An arginine stands out on this target. It is a lone positive charge at the edge of a patch that is otherwise mostly small, greasy or uncharged, and a binder can hardly lie across that patch without dealing with it. The target is the coat protein from Mahqeavirus, and the stretch modelled here may be only one domain of it. Every structure and every outcome below is computed, resting on a model's own judgement of the interface; nothing has been measured.

Target sequence: MSQAAAITINDGQAAPVATTFNPESVTPGLSSFADRSSGIALAFRRLRISTSFAKGGKSVVNRAKLGIEIPVTQVVSGVTSVAYTLRANVDIILPDGSTDAQRKDLYAFLKNALAHALVQGAMRDLDPLY
Starting binder, a minibinder of 80 residues: SRSPKEILEILKKNQSKFMSEDGQRRRNSAYDQAAGSPDIARQMIALMEENVAEADDPELREYFRQTVELLKQLLAELES

Predicted complex (target, then binder):
Amino acid sequence: MSQAAAITINDGQAAPVATTFNPESVTPGLSSFADRSSGIALAFRRLRISTSFAKGGKSVVNRAKLGIEIPVTQVVSGVTSVAYTLRANVDIILPDGSTDAQRKDLYAFLKNALAHALVQGAMRDLDPLY
Amino acid sequence: SRSPKEILEILKKNQSKFMSEDGQRRRNSAYDQAAGSPDIARQMIALMEENVAEADDPELREYFRQTVELLKQLLAELES
């Protein structure tokens, strides 16, 4: 079990910007992190990380989830509100019998697939494969 | 030698034509947090080193290289 600490990651701009997400709420099995740099609560960017373990007789899979929320604000007549929110969710399903090597392979393929040009084209740039 | 406050001031004054106003705000917030945390400073150094390796534009690459050097100085001051 690891203590929650700040997560600093790059964004996707031409000059990538390091963005720090600080622990906001940490409970067993669910940690929430916020980028509060905007100073506007409704605009805070968030990461959520959860882990749930298989239970004997009732559940045969472990699950890990990553959620990302990016609110986009607008100002209309001096009033700031959320225009829309970009969201990404990752759901990792790990059967209780899975090995360490198998879990490492799954994680690496997930990470590396997102970095692949064909996947980026389809998922980030909305340029579907054919 | 420069104090953490002086280093932070230089980091915030450095500009890149590729960085939006929102990006500068986020960057400066991360610098402020790095000035209070060696862990955050280390994370930023690693990210900026990746940015140096991946930058195609020579001016952008030099901007990141200068940022790495200043962040390493900041980390050294925090740990002294």

The arginine is the target's Arg45. Around it lie the target's Asp11, a run of small residues (Ala5, Ala6, Ala14, Ala15, Pro16, Val17, Ala18), and strands that show Thr8, Ile9, Asn10, Thr19, Thr20 and Asn22. The starting binder covers this ground mainly with its second and third helices. On helix 2, binder Asp22 pairs with target Arg45, while binder Arg26 pairs with target Asp11 despite sitting close to the like-charged Arg45. On helix 3, binder Ile40, Gln43, Leu47 and Asn51 run along the strands. Binder Met19, in a loop, and binder Leu60 and Phe64, on helix 4, cover the alanines, Pro16 and Val17. This design is the first baseline.

The first candidate carries two mutations, Asp22 to Phe and Leu47 to Ile. They are evaluated together for their effect on binding to the target, and the predicted call is strongly unfavorable, so the baseline stays. In the baseline, Asp22 forms a salt bridge with target Arg45, and Leu47 lies against target Thr8, Ile9 and Asn10. With both changed, the model no longer settles on a reliable placement, so no new contacts can be read. One likely factor is that Phe has no negative charge to offer Arg45. Ile is as greasy as Leu, so its share is unclear.

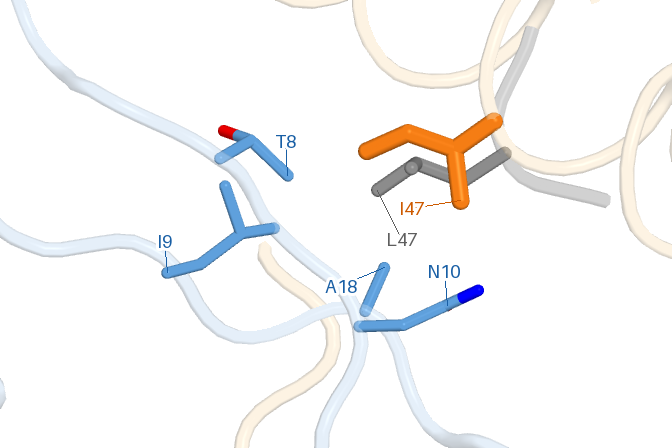
Leu47 to Ile on the binder, with the old side chain in gray, the new one in orange and target residues Thr8, Ile9, Asn10 and Ala18 in blue. Throughout, dashed lines are the polar contacts of just the one model drawn; the text counts only contacts that most of the models share.

The next candidate combines Gly23 to Asp with Gln43 to Asp. Predicted affinity stands far below that of the baseline, which is kept. Gly23 only grazes target Val17. Gln43 does more: its side chain hydrogen-bonds to the backbone of target Ala6 and Thr8 and rests against Thr8. No dependable pose comes back for the pair. Asp is shorter than Gln and negatively charged, so it is probably a poor stand-in at 43, though the pairing leaves the blame unassigned.

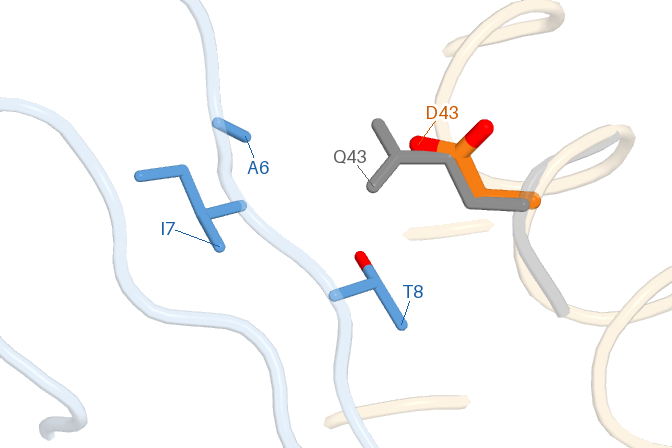
Gln43 to Asp on the binder, beside target residues Ala6, Ile7 and Thr8.

Annotation for Gln33 to His with Asn51 to Ile: probably a much worse binder, as modelled, and the baseline is unchanged. Gln33 touches target Thr20 and hydrogen-bonds to target Asn22; Asn51 hydrogen-bonds to target Asn10 and sits against Pro16. The model cannot place the double mutant with any certainty. A plausible reason is that the side chain of Ile cannot hydrogen-bond, which leaves the polar Asn10 without its partner.

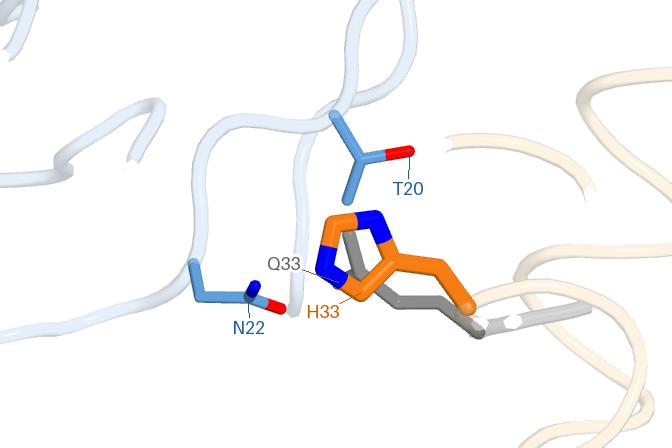
Gln33 to His on the binder, facing target residues Thr20 and Asn22.

Tagged Ile40 to Glu, Met48 to Leu and Phe64 to Asn, the binder is now predicted to bind the target far less readily, and the baseline holds. Ile40 covers target Ala6, Phe64 covers target Ala15 and Pro16, and Met48 has only slight contact with Asn10 and Ala18. All three contacts become unreadable, because the predicted placement is not trustworthy. Glu probably hurts by setting a charge against a greasy alanine. Met48 to Leu is the mildest swap of the three, but nothing here tests it alone.

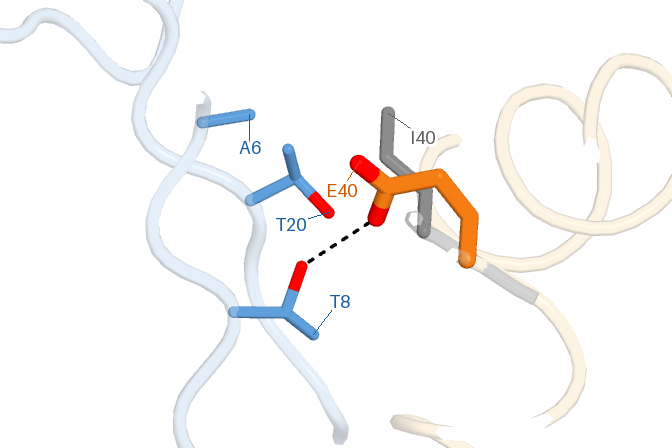
Ile40 to Glu on the binder, near target residues Ala6, Thr8 and Thr20.

The predicted outcome of Arg26 to Tyr plus Ser29 to His is a large loss of binding to the target, and the baseline carries on. Arg26 is the busiest residue in the interface: it pairs with target Asp11, lies along Val17 and Arg45, and hydrogen-bonds to Thr19. Ser29 sits against target Ser37. With both replaced, the model finds no placement it trusts. Tyr has no positive charge to answer Asp11, which is the likeliest weakness, though His at 29 may contribute.

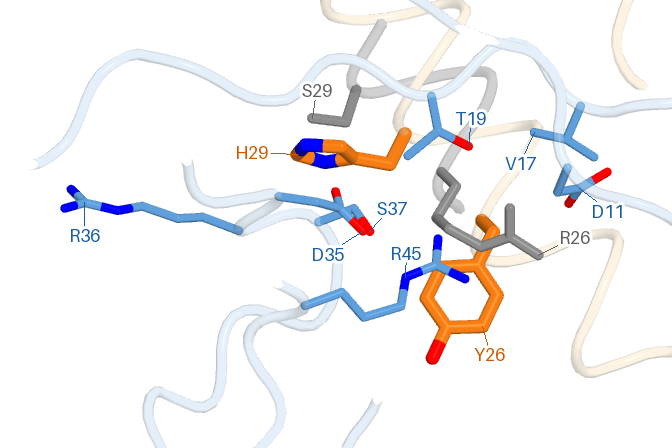
Arg26 to Tyr and Ser29 to His on the binder, among target residues Asp11, Val17, Thr19, Asp35, Arg36, Ser37 and Arg45.

Arg27 to Trp and Leu47 to Thr are evaluated as a pair, and the predicted call is again strongly unfavorable; the baseline stands. Arg27 has only a light touch on target Val17 and Ala18, whereas Leu47 still spans Thr8, Ile9 and Asn10. The new pose is too uncertain to interpret. Thr is smaller and more polar than Leu, so it probably covers Ile9 less well. The bulk of Trp at 27 could matter too.

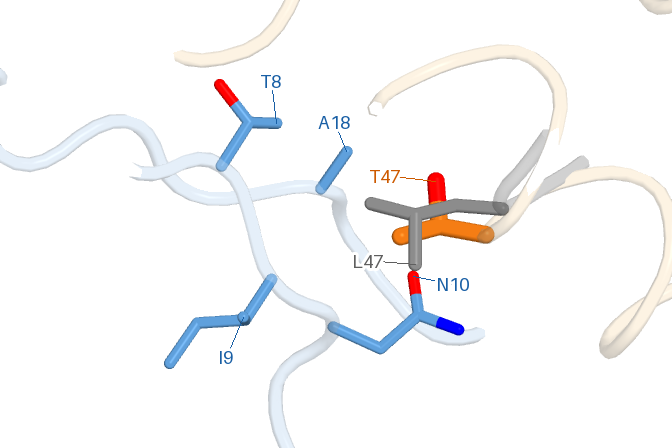
Leu47 to Thr on the binder, over target residues Thr8, Ile9, Asn10 and Ala18.

Ser29 to Asp arrives together with Glu50 to Gln. Predicted affinity stands plainly above that of the baseline, and this candidate becomes the new baseline. Asp29 keeps the contact Ser29 had with target Ser37, and position 50 has no lasting contact with the target before or after. The contacts therefore do not explain the gain, and neither mutation can claim it.

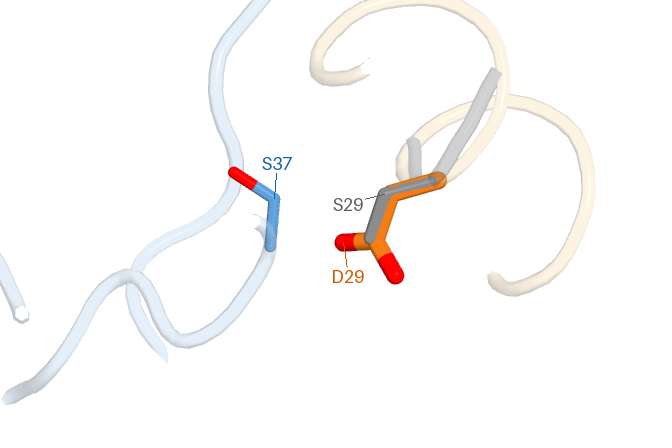
Ser29 to Asp on the binder, next to target residue Ser37.

Annotation for Arg26 to Leu, Ala30 to Ser and Leu47 to Ala: probably a far worse binder, by prediction, so the baseline with Asp29 and Gln50 remains. Arg26 still pairs with target Asp11 there, Ala30 brushes target Ala18, and Leu47 covers Thr8, Ile9 and Asn10. None of the replacements can be read in a reliable pose. Ala offers much less greasy surface than Leu, a likely handicap at 47, and Leu at 26 gives up the charge. Ser30 goes unjudged in such company.

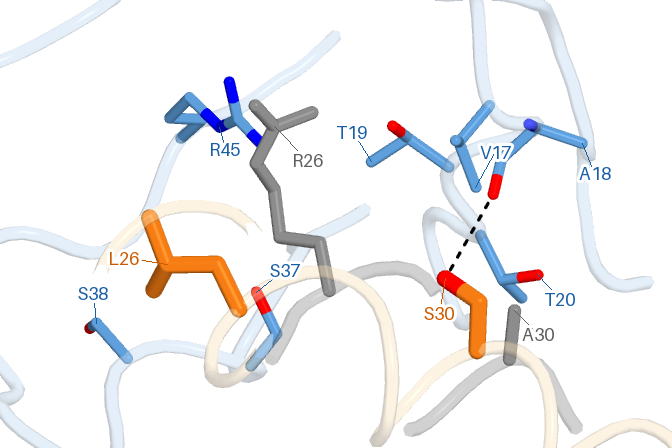
Arg26 to Leu and Ala30 to Ser on the binder, with target residues Val17, Ala18, Thr19, Thr20, Ser37, Ser38 and Arg45.

Tagged Phe18 to Tyr, Arg26 to Ile and Asp39 to Lys, the binder is now expected to bind the target much less readily, and the baseline is retained. Phe18 and Asp39 are minor players, the first grazing target Ala15 and the second Ala5 and Ala6. Arg26 holds the salt bridge to target Asp11. Once more the model gives no firm placement. Ile, like Leu, is uncharged and cannot replace that bridge, which probably counts for more than the lighter contacts.

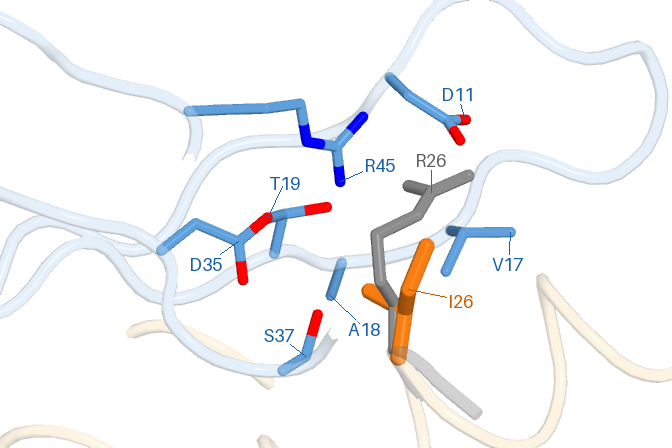
Arg26 to Ile on the binder, among target residues Asp11, Val17, Ala18, Thr19, Asp35, Ser37 and Arg45.

The predicted outcome of Arg26 to His, Ile40 to Phe and Leu47 to Met is a large loss of binding to the target, leaving the baseline in place. It touches three contact positions at once: Arg26 at target Asp11, Ile40 at Ala6 and Thr20, and Leu47 at Thr8, Ile9 and Asn10. The pose is left unresolved. His is mostly uncharged at neutral pH, so it is probably a weak partner for Asp11. Phe and Met remain greasy, and their effects cannot be separated.

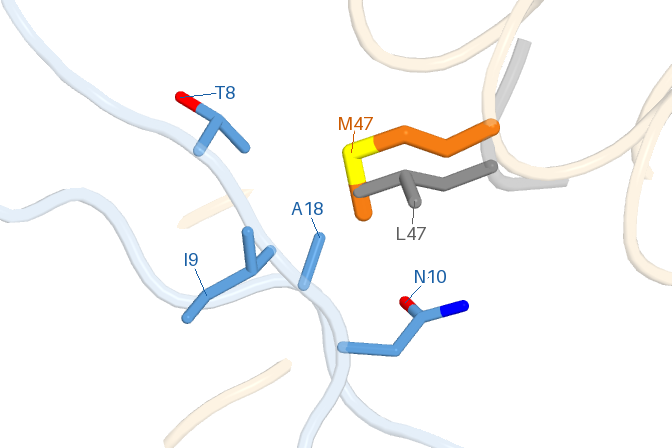
Leu47 to Met on the binder, over target residues Thr8, Ile9, Asn10 and Ala18.

Met19 to Leu, Ala30 to Ser and Phe64 to His are evaluated together, and the predicted call is favorable by a plain margin; the trio is carried into the new baseline. Leu19 keeps target Val17 but gives up Ala15. His64 has only a slight touch on Pro16, where Phe64 covered both Ala15 and Pro16. Ser30 gains the most, hydrogen-bonding to target Thr20 and to the backbone of Ala18 and Thr20, and Arg26 now also rests on Thr19. The small hydroxyl of Ser probably suits this polar strand, but the gain belongs to the set.

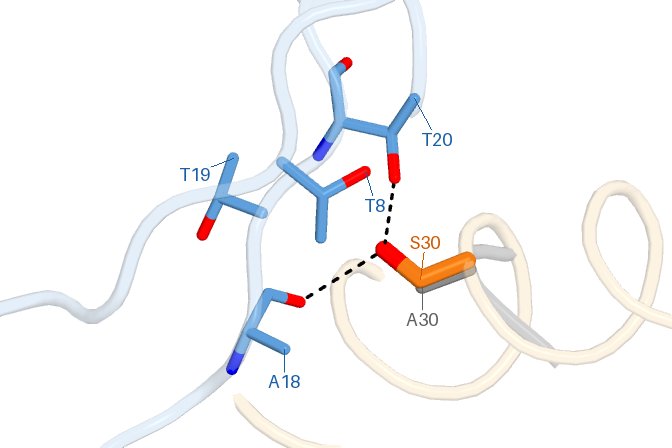
Ala30 to Ser on the binder, beside target residues Thr8, Ala18, Thr19 and Thr20.

Next come Pro4 to Ile, Asn14 to Met and Glu62 to Ala. Predicted affinity stands far below that of the baseline, which does not change. None of these positions has a steady contact with the target, before or after. The losses show up elsewhere: binder Asp22 no longer pairs with target Arg45, and binder Arg26 loses both its bridge to Asp11 and its contact with Val17. Losing two charge pairs fits a weaker prediction, but the contacts do not show how such remote mutations cause it.

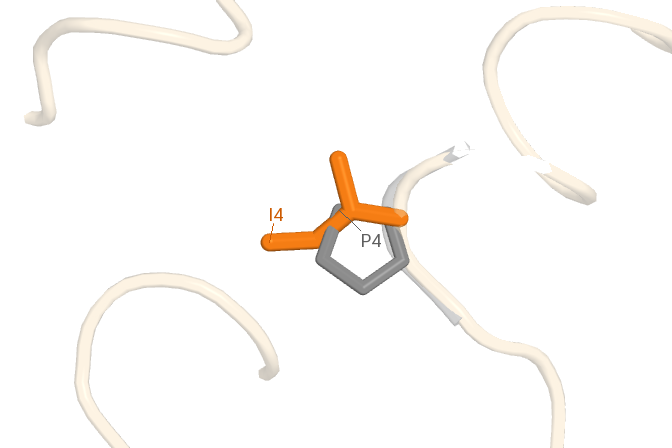
Pro4 to Ile on the binder, with no target residue close enough to be drawn.

Annotation for Arg26 to Asp with Ile40 to Met: probably a much worse binder, as computed, and the baseline is kept. Arg26 now pairs with target Asp11, lies against Val17 and Thr19, and hydrogen-bonds to Thr19; Ile40 covers Ala6. The model loses confidence in the placement. Asp at 26 brings a negative charge to a spot beside the negative Asp11, so repulsion is the likely problem. Met at 40 is still greasy, and its part is unknown.

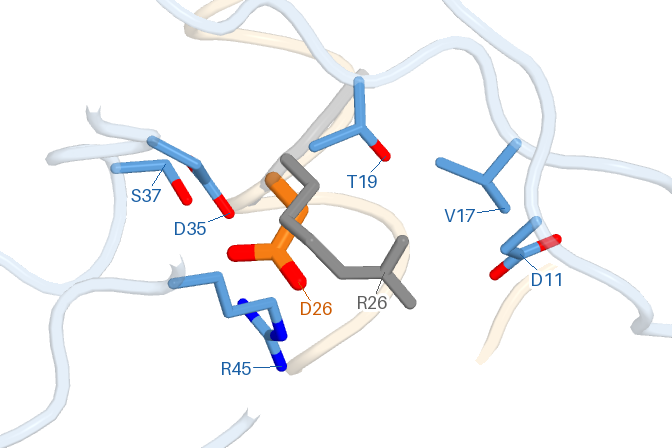
Arg26 to Asp on the binder, laid onto the earlier design's pose, with target residues Asp11, Val17, Thr19, Asp35, Ser37 and Arg45.

Tagged Asn14 to Ile and Arg27 to Gln, the binder is now predicted to bind the target far more readily, and it takes over as the baseline. Position 14 has no steady target contact with either residue. At 27, the Arg side chain hydrogen-bonds to the backbone of target Pro16, while Gln does the same to the backbone of Ala18. Arg26 also comes to rest on target Arg45, and Met44 lets go of Ala18. Uncharged Gln evidently can serve this stretch of backbone, but the contacts do not account for so large a gain, nor do they divide it between the two mutations.

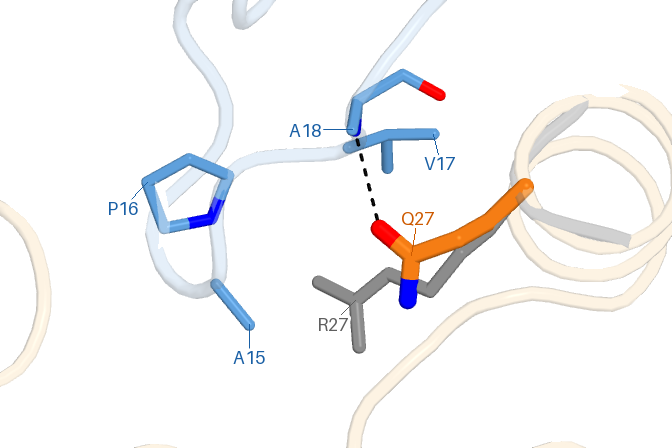
Arg27 to Gln on the binder, near target residues Ala15, Pro16, Val17 and Ala18.

The predicted outcome of Gln27 to Asn, His64 to Phe and Leu74 to Met is a plain loss of binding to the target, so the baseline keeps Gln27 and His64. Phe64 recovers its cover of target Ala15 and Pro16, and Ser30 and Met44 both rest on Ala18. Against that, Asn27 lies on Val17 without the hydrogen bond to the backbone of Ala18, and Arg26 loses its contact with Val17 and its hydrogen bond to Thr19. Asn is shorter than Gln, which may be why that bond goes. Position 74 touches nothing on the target.

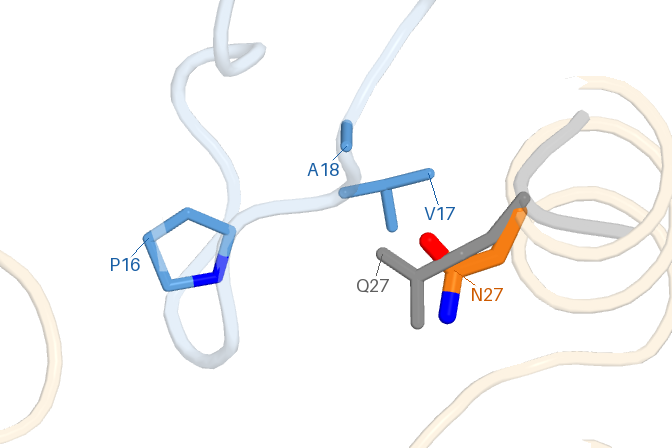
Gln27 to Asn on the binder, beside target residues Pro16, Val17 and Ala18.

Leu19 to Val and Asp22 to Glu are evaluated for their joint effect on binding to the target, and the predicted call is neutral; the baseline is left as it is. Val19 has only light contact with target Ala15 and Val17, and Glu22 makes no steady contact in place of the Asp22 bridge to Arg45. Arg26 also drops its bridge to Asp11 and its hydrogen bond to Thr19. New contacts from Arg26 to Ser37, Gln27 to Val17 and Met44 to Ala18 may offset these losses.

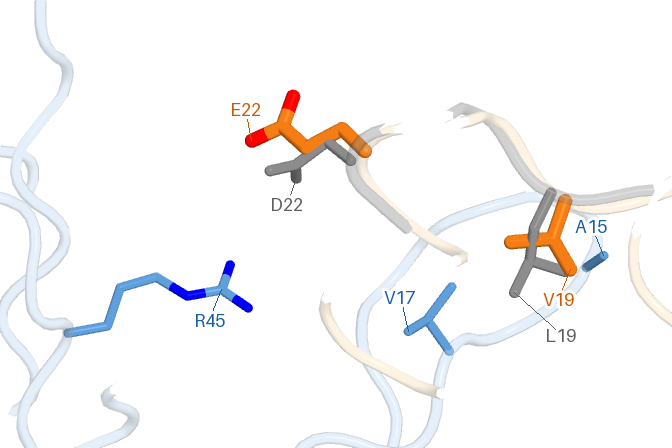
Leu19 to Val and Asp22 to Glu on the binder, with target residues Ala15, Val17 and Arg45.

Asp29 to Glu is paired with Gln33 to Tyr. Predicted affinity stands plainly below that of the baseline, which is not replaced. Glu29 still touches target Ser37 and, like Asp29, sits near the like-charged Asp35. Tyr33 keeps the hydrogen bond to target Asn22 and the contact with Thr20, and adds contact with Asn22; Arg26 also reaches Ser37. On contacts alone this looks no poorer, so they do not explain the drop.

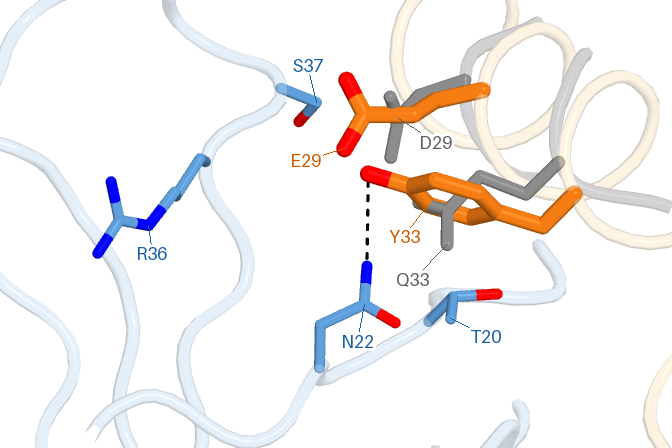
Gln33 to Tyr and Asp29 to Glu on the binder, near target residues Thr20, Asn22, Arg36 and Ser37.

The overall best is therefore the baseline set by Asn14 to Ile with Arg27 to Gln. It also carries Met19 to Leu, Ser29 to Asp, Ala30 to Ser, Glu50 to Gln and Phe64 to His. It is predicted to bind far better than the starting design, with a confidently modelled interface.

Best binder: SRSPKEILEILKKIQSKFLSEDGQRRQNDSYDQAAGSPDIARQMIALMEQNVAEADDPELREYHRQTVELLKQLLAELES

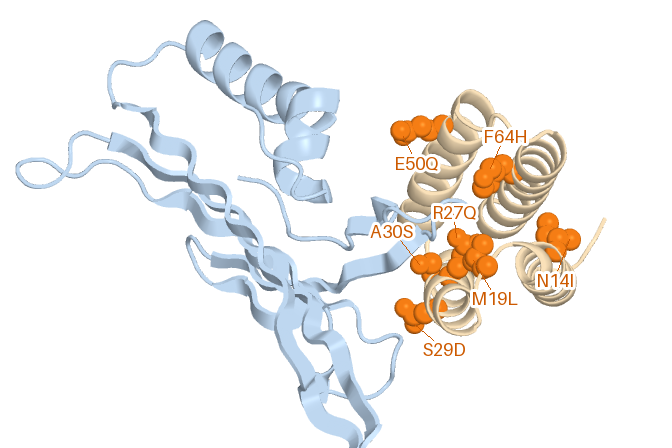
The whole complex, with the target in pale blue, the binder in pale orange and the side chains that differ from the start as orange spheres.

For the next binder against this target, the predictions favor keeping Arg at binder 26, where it can meet target Asp11. Tyr, Leu, Ile, His and Asp all appear there only in candidates that fall far behind, though never alone. Binder 22 seems to want an acid facing Arg45: Asp makes the bridge, Glu holds level without it, and Phe appears in a large loss. So the charge pairs look useful, but not every one is indispensable.

On helix 3, the predictions favor Ile at 40 over Ala6 and Leu at 47 over Thr8, Ile9 and Asn10. Every replacement tried at either position, greasy ones included, sits in a failed combination. Gln43 and Asn51 are worth keeping for their hydrogen bonds to the strands, as is Gln33 for its bond to Asn22, though each was only ever changed alongside something else.

Near Ala18 and Thr20, small or medium polar side chains look right: Ser at 30 and Gln at 27, rather than Trp or the shorter Asn. Asp at 29 is favored over Glu, for reasons the contacts do not show. The cover over Ala15, Pro16 and Val17 is more forgiving, since Leu or Val serves at 19 and His at 64 is part of a better design. Above all, avoid placing a negative charge beside Asp11 or against Ala6, and be wary of mutations far from the target, which accompany both a large gain and a large loss.